The target was a peptidase C39 domain-containing protein from Rothia, with this sequence: MKRLPVIKQLTATGCGAACLAMMAKSLGIKLSYAEAAEVCSPGRDGVNALTILKGAQQLGMRGRGLRVEVDSFTALELPVILHWGFNHFVVLEKWNGANGTIVDPNHGRRRVDWEEVDSKFTGVCMQK

Its site spanned helices, strands and loops, with hydrophobic side chains set among acidic and basic ones. The binder was an antibody Fv, its heavy chain (HC) and light chain (LC) each numbered sequentially, and it began as: VH: QVQLKESGPGLVAPSQSLSITCTVSGFSLAPYSVHWVRQPPGKGLEWLGMMRSKSSNEYNSALKSRLSISKDNSKSQVFLKMNSLQTDDTAMYYCASYVWEYDKDHMYWGQGTSVTVSS VL: DIVMTQSPSSLAMSVGQKVTMNCKSSQSLFFSQLKKNFLAWYQQKPGQSPKLLIYFASNRESGVPDRFIGSGSGTDFTLTISSVEAEDLADYFCQQRLTRKMTFGGGTKVEIK

This is the structural model for those sequences.
């Protein structure tokens, strides 16, 4: 499986659009950050999970929101968008049951362990 | 179709332990959360806990010291264990599966299993 | 933990009357990421498991008659039966599904006179 492109957010509220653009590229859909931002209709308040899901569906992706636990990640078709901390989104690229790789629109690609994911992941994920 | 079925001992003596098995069919257990709920006779519903992982499961605060929830994904089973039973633990015990997708969430209940705590 | 309080604890109505019951949560059930209130209503008839009536505060579950109407937001929610029928004799419970520790209201018993 090819690695995702790293797409960084251009504004403090652009993390969702960046994640959507990365997810679209994983499906071979050519989508810039700016186009993703338009599809999500972000305003000053940013993108929420609902607007990401609706944006994905507008692009012809299936777009499926789920509430899951970290121990269920091995059953998910990756990559997926994770709702992270208070109001952030990251893409989970790989997961082996204990450790994984995220692409964070704010900080780039990095490794994560179970404890950090359990602490930061809110339970809401979005599948392509 | 999603189905859940509880299997438990029926009658348990005071001070003993309760073990109930929830068997899930009609889908893979892994993407759904499973919750335990009980209902004493003539009373309301009381949430007991849910399966996350062994070290981070969520439990009803008042019952936490007596509860343990575990699972076996290969058998599509979730287990409830409760220690130090007393007569006021007499109740109908349910397992329920919860998921939300898009603009809908779902809660699938088992039929329940009756547990009586009596000498 | 989110405390759910229901009122009244019981009521008796004649067939055809409007039934209104309330559910109040100790914290807002509004989830800004989906713009939904994570509040459900159940019907429980004697000897039966709870049956889902309403999810996301106002959405009827498939097969639930139009007379069951959920409304409200934030911390204050209402279940209305617009014209009660004899078969609606049951206990009614609200449940919050916002947090992992899902909690239930104490219930409202509806009796038919």
């Amino acid at each position: 499986m090819k690695r995702l492109p790293v797409i960084k957010q251009l504004t403090a509220t652009g993390c969702g659009a960046a994640c959507l653009a990365m997810m679209a590229k994983s499906l071979g859909i050519k989508l810039s950050y700016a186009e993703a931002a338009e599809v999500c209709s972000p305003g000053r308040d940013g993108v929420n999970a609902l607007t990401i899901l609706k944006g994905a569906q507008q692009l012809g992706m299936r777009g499926r929101g789920l509430r899951v636990e970290v121990d269920s990640f091995t059953a998910l078709e990756l990559p997926v968008i994770l709702h992270w901390g208070f109001n952030h989104f990251v893409v989970l690229e790989k997961w082996n049951g204990a450790n994984g790789t995220i692409v964070d629109p704010n900080h780039g690609r990095r490794r994560v362990d179970w404890e950090e994911v359990d602490s930061k992941f809110t339970g809401v994920c979005m599948q392509k | 179709q999603v189905q859940l079925k509880e299997s438990g001992p029926g009658l348990v003596a005071p001070s003993q332990s309760l073990s109930i098995t929830c068997t899930v069919s009609g889908f893979s257990l892994a993407p759904y959360s499973v919750h335990w709920v009980r209902q004493p006779p003539g009373k309301g519903l009381e949430w007991l806990g849910m399966m996350r992982s062994k070290s981070s499961n969520e439990y009803n605060s008042a019952l936490k010291s007596r509860l343990s929830i575990s699972k076996d994904n290969s058998k599509s089973q979730v287990f409830l264990k409760m220690n130090s039973l007393q007569t006021d633990d007499t109740a109908m015990y349910y397992c329920a599966s919860y998921v939300w997708e898009y603009d809908k969430d779902h809660m699938y209940w088992g039929q329940g299993t009756s547990v009586t705590v009596s000498s | 933990d989110i405390v759910m309080t229901q009122s009244p604890s019981s009521l008796a109505m004649s067939v055809g009357q409007k039934v209104t019951m309330n559910c109040k949560s100790s914290q807002s059930l509004f989830f800004s990421q989906l713009k939904k209130n994570f509040l459900a209503w159940y019907q429980q008839k004697p000897g039966q498991s709870p049956k889902l009536l309403i999810y996301f505060a106002s959405n009827r579950e498939s097969g639930v008659p139009d007379r069951f109407i959920g409304s409200g937001s934030g911390t204050d929610f209402t279940l209305t039966i617009s014209s009660v029928e004899a078969e609606d004799l049951a206990d009614y419970f609200c449940q919050q599904r916002l947090t992992r520790k899902m909690t239930f209201g104490g219930g409202t018993k509806v009796e038919i006179k």

All structures and changes in binding were computed by a model that evaluated predicted interfaces, and none was measured. Each mutant was made from, and compared with, the best design so far, called the reference.

HC Trp100Gln, in CDR-H3, left predicted affinity about the same. The tryptophan had rested against target Gly65, Leu66, Arg67 and Val124. Glutamine kept only Arg67 but added hydrogen bonds to it, including backbone pairing, while HC Tyr102 paired with the backbone of target Gly65. These bonds may have offset packing lost here and at HC Ser53 and LC Leu34. The starting design remained the reference.

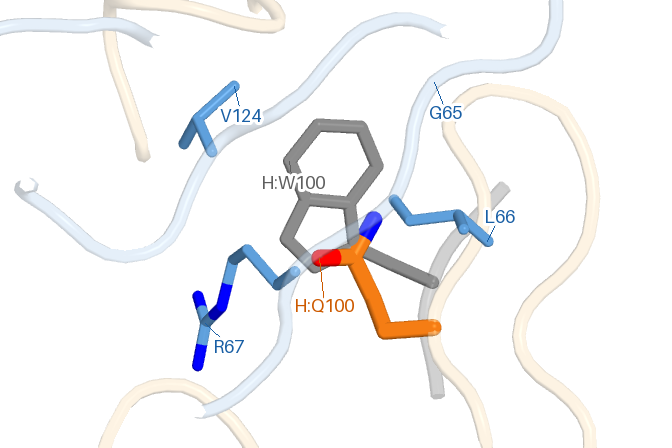
HC Trp100Gln, with the old side chain in gray, the new one in orange, and target Gly65, Leu66, Arg67 and Val124 in blue. Throughout, dashed lines are the polar contacts of just the one model drawn; only those that persist from model to model count as bonds in the text.

With HC Lys54Arg, in CDR-H2, predicted affinity was essentially unchanged. Lysine had no consistent partner, whereas arginine lay against target Trp114. A flat guanidinium group suits an aromatic ring, but the contact apparently added little, and the mutant was set aside.

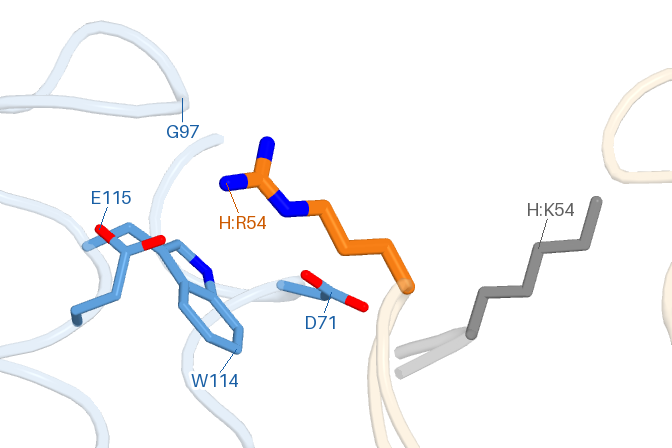
HC Lys54Arg with target Asp71, Gly97, Trp114 and Glu115.

HC Arg52Lys, also in CDR-H2, made predicted affinity fall. Arginine had packed against target Glu69 and formed salt bridges with Glu69 and Asp118. Lysine only grazed target Glu69 and Asp71, and HC Ser53 lost contact with target Trp114. Positive charge alone seemed insufficient, perhaps because lysine lacks arginine's reach and broad hydrogen-bonding head. Arginine was retained.

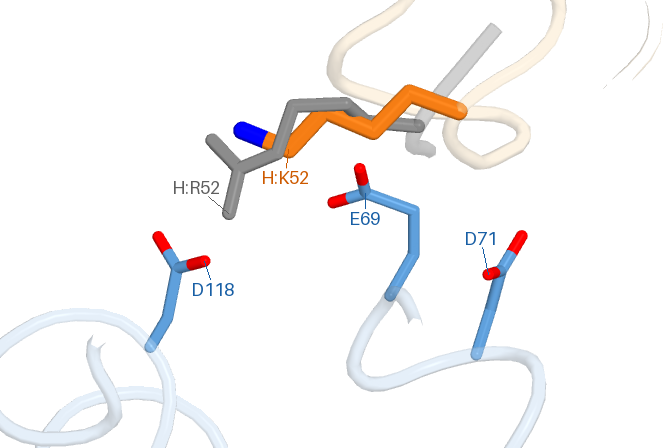
HC Arg52Lys with target Glu69, Asp71 and Asp118.

When HC Trp100Gln was paired with LC Lys35Gln, in CDR-L1, predicted affinity rose. HC Gln100 and Tyr102 again formed backbone hydrogen bonds with target Arg67 and Gly65, respectively. LC Lys35 had scarcely reached target Asn48, whereas the glutamine settled against target Leu50, and LC Leu34 lost its packing with target Ala49 and Leu50. Since HC Trp100Gln alone had been neutral, the gain probably came from LC Lys35Gln, by itself or in combination. An uncharged side chain may be a better neighbor for leucine. Both substitutions entered the reference.

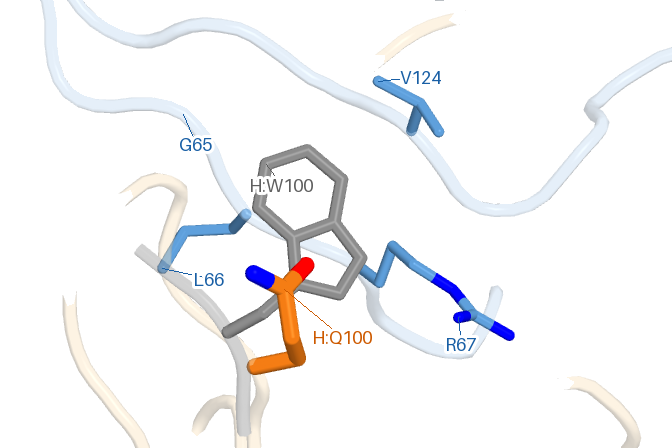
HC Trp100Gln with target Gly65, Leu66, Arg67 and Val124.

Combining HC Arg52Lys with LC Arg100Thr, in CDR-L3, caused a steep fall in predicted affinity. Both arginines had formed salt bridges with target Glu69, which their replacements hardly touched. Packing was also lost between HC Met50 and target Glu69, and between HC Glu101 and target Arg64. The fall exceeded that seen earlier for HC Arg52Lys alone, suggesting that LC Arg100 also helped to hold this acidic patch. Neither substitution was kept.

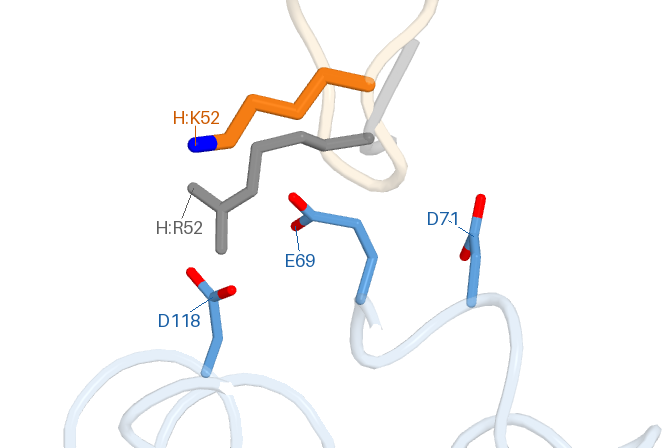
HC Arg52Lys beside target Glu69, Asp71 and Asp118.

For LC Gln33Met in CDR-L1 with LC Arg97Gln in CDR-L3, predicted affinity fell sharply. LC Gln33 had hydrogen-bonded to the backbone of target Ala49 and Leu50. Methionine, which has no side-chain amide, lost those bonds while packing against target Asn48, Ala49, His83 and Phe89, and LC Ser32 lost its bond to target Asn48. LC Gln97 gained a backbone hydrogen bond to target Arg67, which the arginine had only brushed. The lost CDR-L1 bonds were a plausible cause, although neither substitution was tested alone. The reference stood.

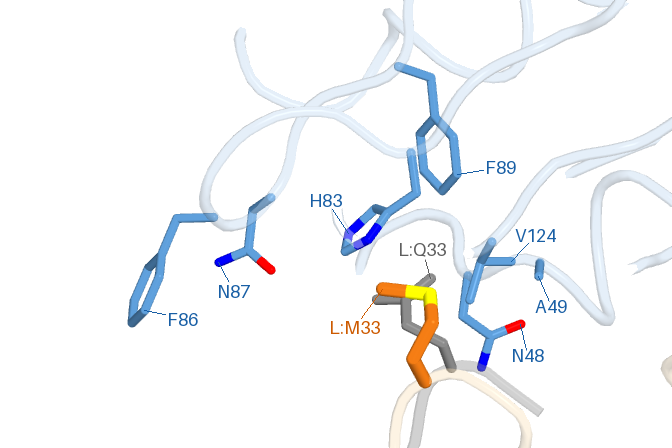
LC Gln33Met with target Asn48, Ala49, His83, Phe86, Asn87, Phe89 and Val124.

HC Pro31Asp, in CDR-H1, brought a large fall in predicted affinity and was discarded. Proline had made only glancing contact with target Leu66, Val68 and Ser72. The mutant could not be placed reliably on the target, so no new contacts explained the result. Aspartate may have loosened the loop or put a charge beside hydrophobic residues.

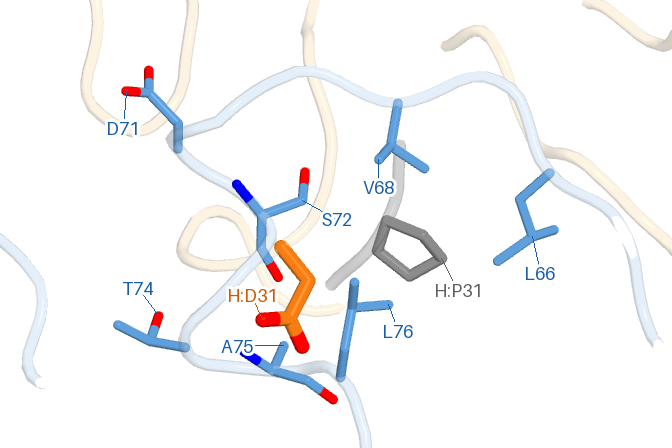
HC Pro31Asp, overlaid on the reference pose, with target Leu66, Val68, Asp71 and Ser72.

After HC Arg52Leu, predicted affinity fell far below that of the reference, and no dependable binding pose emerged. Leucine could not reproduce the salt bridges to target Glu69 and Asp118. Together with the lysine result, this suggested a need for both the charge and the shape of arginine, which stayed in place.

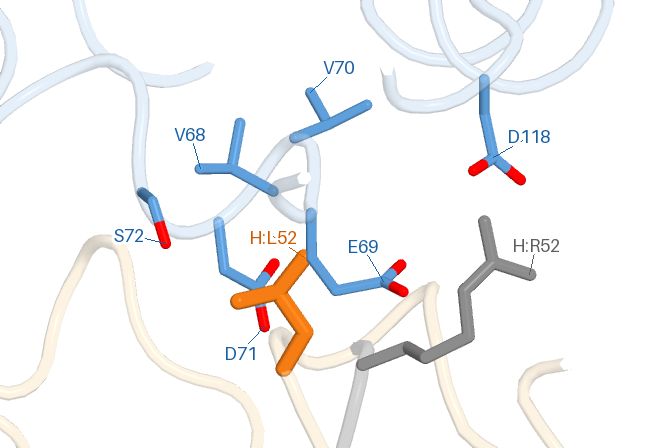
HC Arg52Leu, overlaid on the reference pose, with target Val68, Glu69, Asp71 and Asp118.

LC Gln33Met together with LC Arg100Lys sent predicted affinity steeply down, and the binder's position became uncertain. The pair removed both the amide that had bonded to the backbone of target Ala49 and the guanidinium that had bridged to target Glu69. Either loss could have mattered, and neither substitution was adopted.

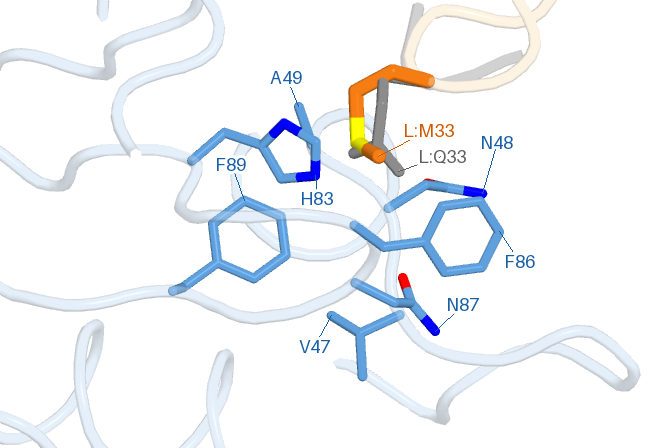
LC Gln33Met with target Val47, Asn48, Ala49, His83 and Phe89.

HC Ser53Gly, in CDR-H2, raised predicted affinity. Serine had leaned on target Trp114, while glycine merely skimmed target Asp71. Nearby, HC Ser55 gained a hydrogen bond to target Trp114, although HC Glu101 lost its packing against target Arg64. Glycine's small size and backbone freedom may have let the loop settle more favorably. This mutant became the reference.

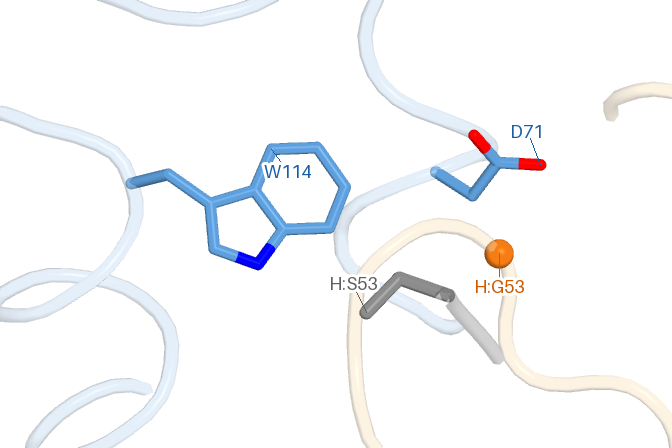
HC Ser53Gly with target Asp71 and Trp114.

On this background, HC Lys54Arg made no appreciable difference to predicted affinity. Lysine already lay against target Trp114 and arginine did the same, so either long, basic side chain appeared adequate. The reference was unchanged.

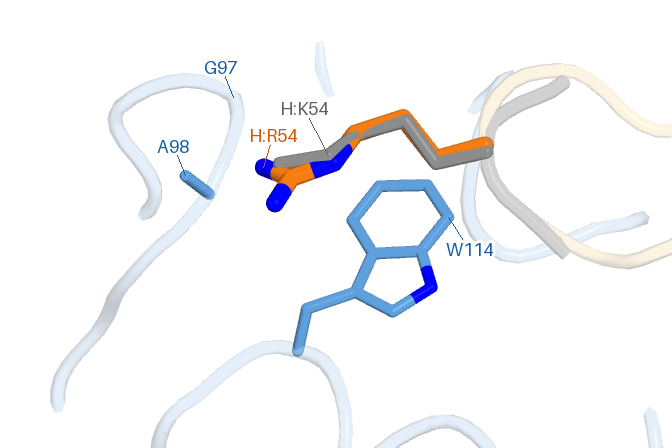
HC Lys54Arg with target Gly97, Ala98 and Trp114.

With HC Gly53Ile and LC Arg97Tyr, predicted affinity fell greatly. In the reference, HC Gly53 sat at the edge of target Asp71, and the backbone of LC Arg97 bonded to target Arg67. The mutant had no trustworthy pose for comparison. Branched isoleucine may have crowded CDR-H2, but its effect could not be separated from that of the tyrosine. Both were dropped.

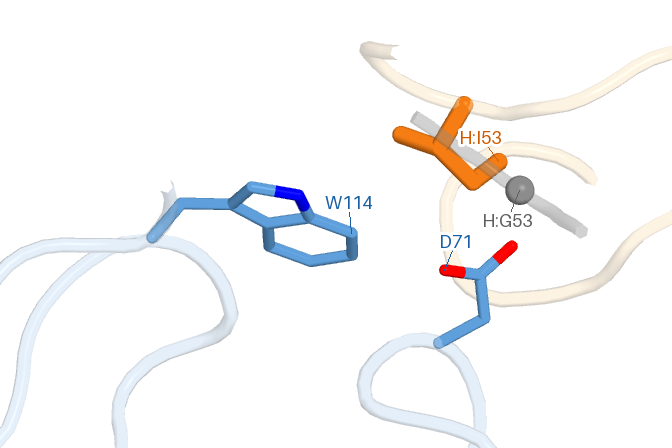
HC Gly53Ile with target Asp71 and Trp114.

LC Leu34Pro in CDR-L1 plus LC Leu98Gly in CDR-L3 produced a severe fall in predicted affinity. LC Leu34 had lightly touched target Ala49, Leu50 and Leu53, and the backbone of LC Leu98 had bonded to target Arg67. The new complex was too uncertain to interpret. Proline restricts a backbone and glycine frees it, so either could have distorted its loop. The pair was not carried forward.

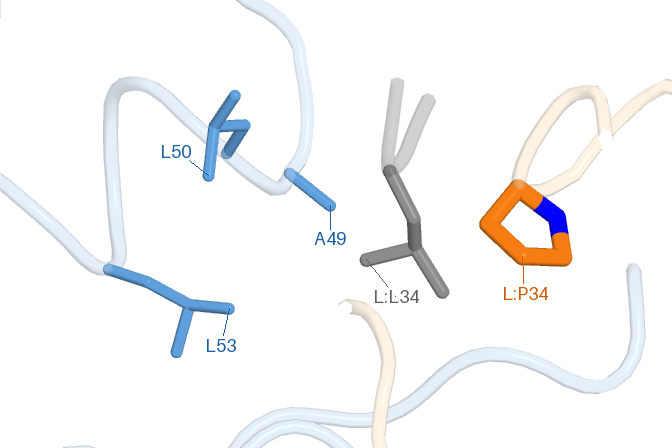
LC Leu34Pro with target Ala49, Leu50 and Leu53.

HC Lys54Arg combined with LC Leu34Phe gave a rise in predicted affinity. Arginine preserved the contact with target Trp114. Where leucine had been marginal, phenylalanine packed against target Ala49, Gly65, Leu66 and Val124. HC Ser55 lost its hydrogen bond to target Trp114, and LC Gln33 its backbone pairing with target Ala49. Because HC Lys54Arg alone had been neutral on the same reference, the gain most likely came from the aromatic ring covering this hydrophobic patch. Both substitutions were kept.

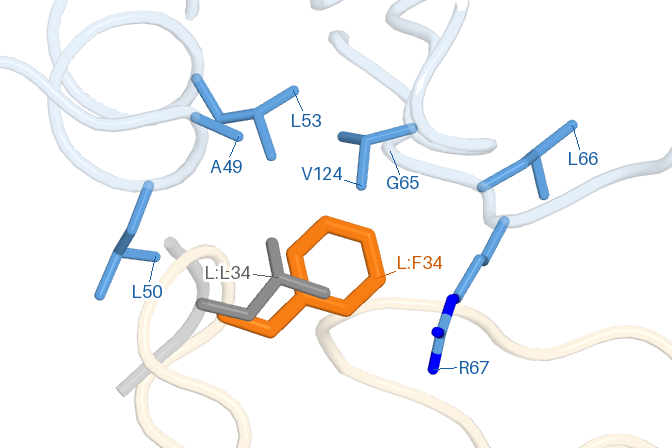
LC Leu34Phe with target Ala49, Leu50, Leu53, Gly65, Leu66, Arg67 and Val124.

The best design overall carried HC Ser53Gly, Lys54Arg and Trp100Gln, with LC Leu34Phe and Lys35Gln. Its interface was modelled with confidence, and its predicted affinity was far above that of the start. Its sequence was: VH: QVQLKESGPGLVAPSQSLSITCTVSGFSLAPYSVHWVRQPPGKGLEWLGMMRGRSSNEYNSALKSRLSISKDNSKSQVFLKMNSLQTDDTAMYYCASYVQEYDKDHMYWGQGTSVTVSS VL: DIVMTQSPSSLAMSVGQKVTMNCKSSQSLFFSQFQKNFLAWYQQKPGQSPKLLIYFASNRESGVPDRFIGSGSGTDFTLTISSVEAEDLADYFCQQRLTRKMTFGGGTKVEIK

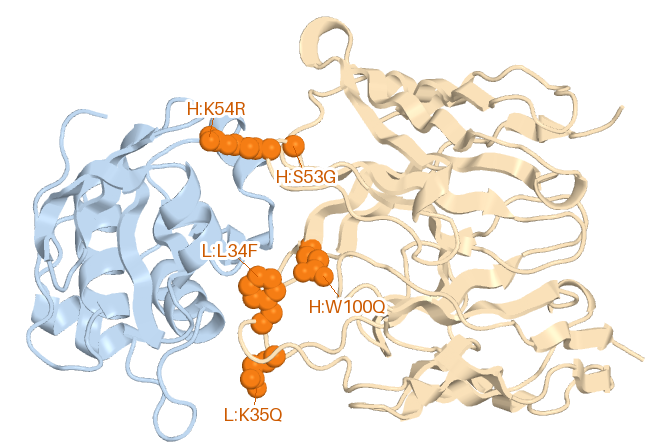
The whole final complex, with the target in pale blue, the binder in pale orange and the side chains that differ from the start as orange spheres.

Taken together, the predictions favored arginines at HC 52 and LC 100 to form salt bridges with target Glu69. Along the adjoining target strand, the best design paired the backbones of HC Gln100 and Tyr102 with target Arg67 and Gly65, and set acidic HC Glu101 against target Arg64. In CDR-L1, the preferred arrangement was an amide at LC 33 for the backbone of target Ala49, an aromatic ring at LC 34 for the patch around target Leu66 and Val124, and neutral glutamine at LC 35 beside target Leu50. Glycine was favored at HC 53, while HC 54 accepted lysine or arginine. The predictions argued against lysine or leucine at HC 52 and aspartate at HC 31. On the weaker evidence of paired substitutions, they also discouraged bulk at HC 53, methionine at LC 33, proline at LC 34, and replacing LC Arg97, Leu98 or Arg100.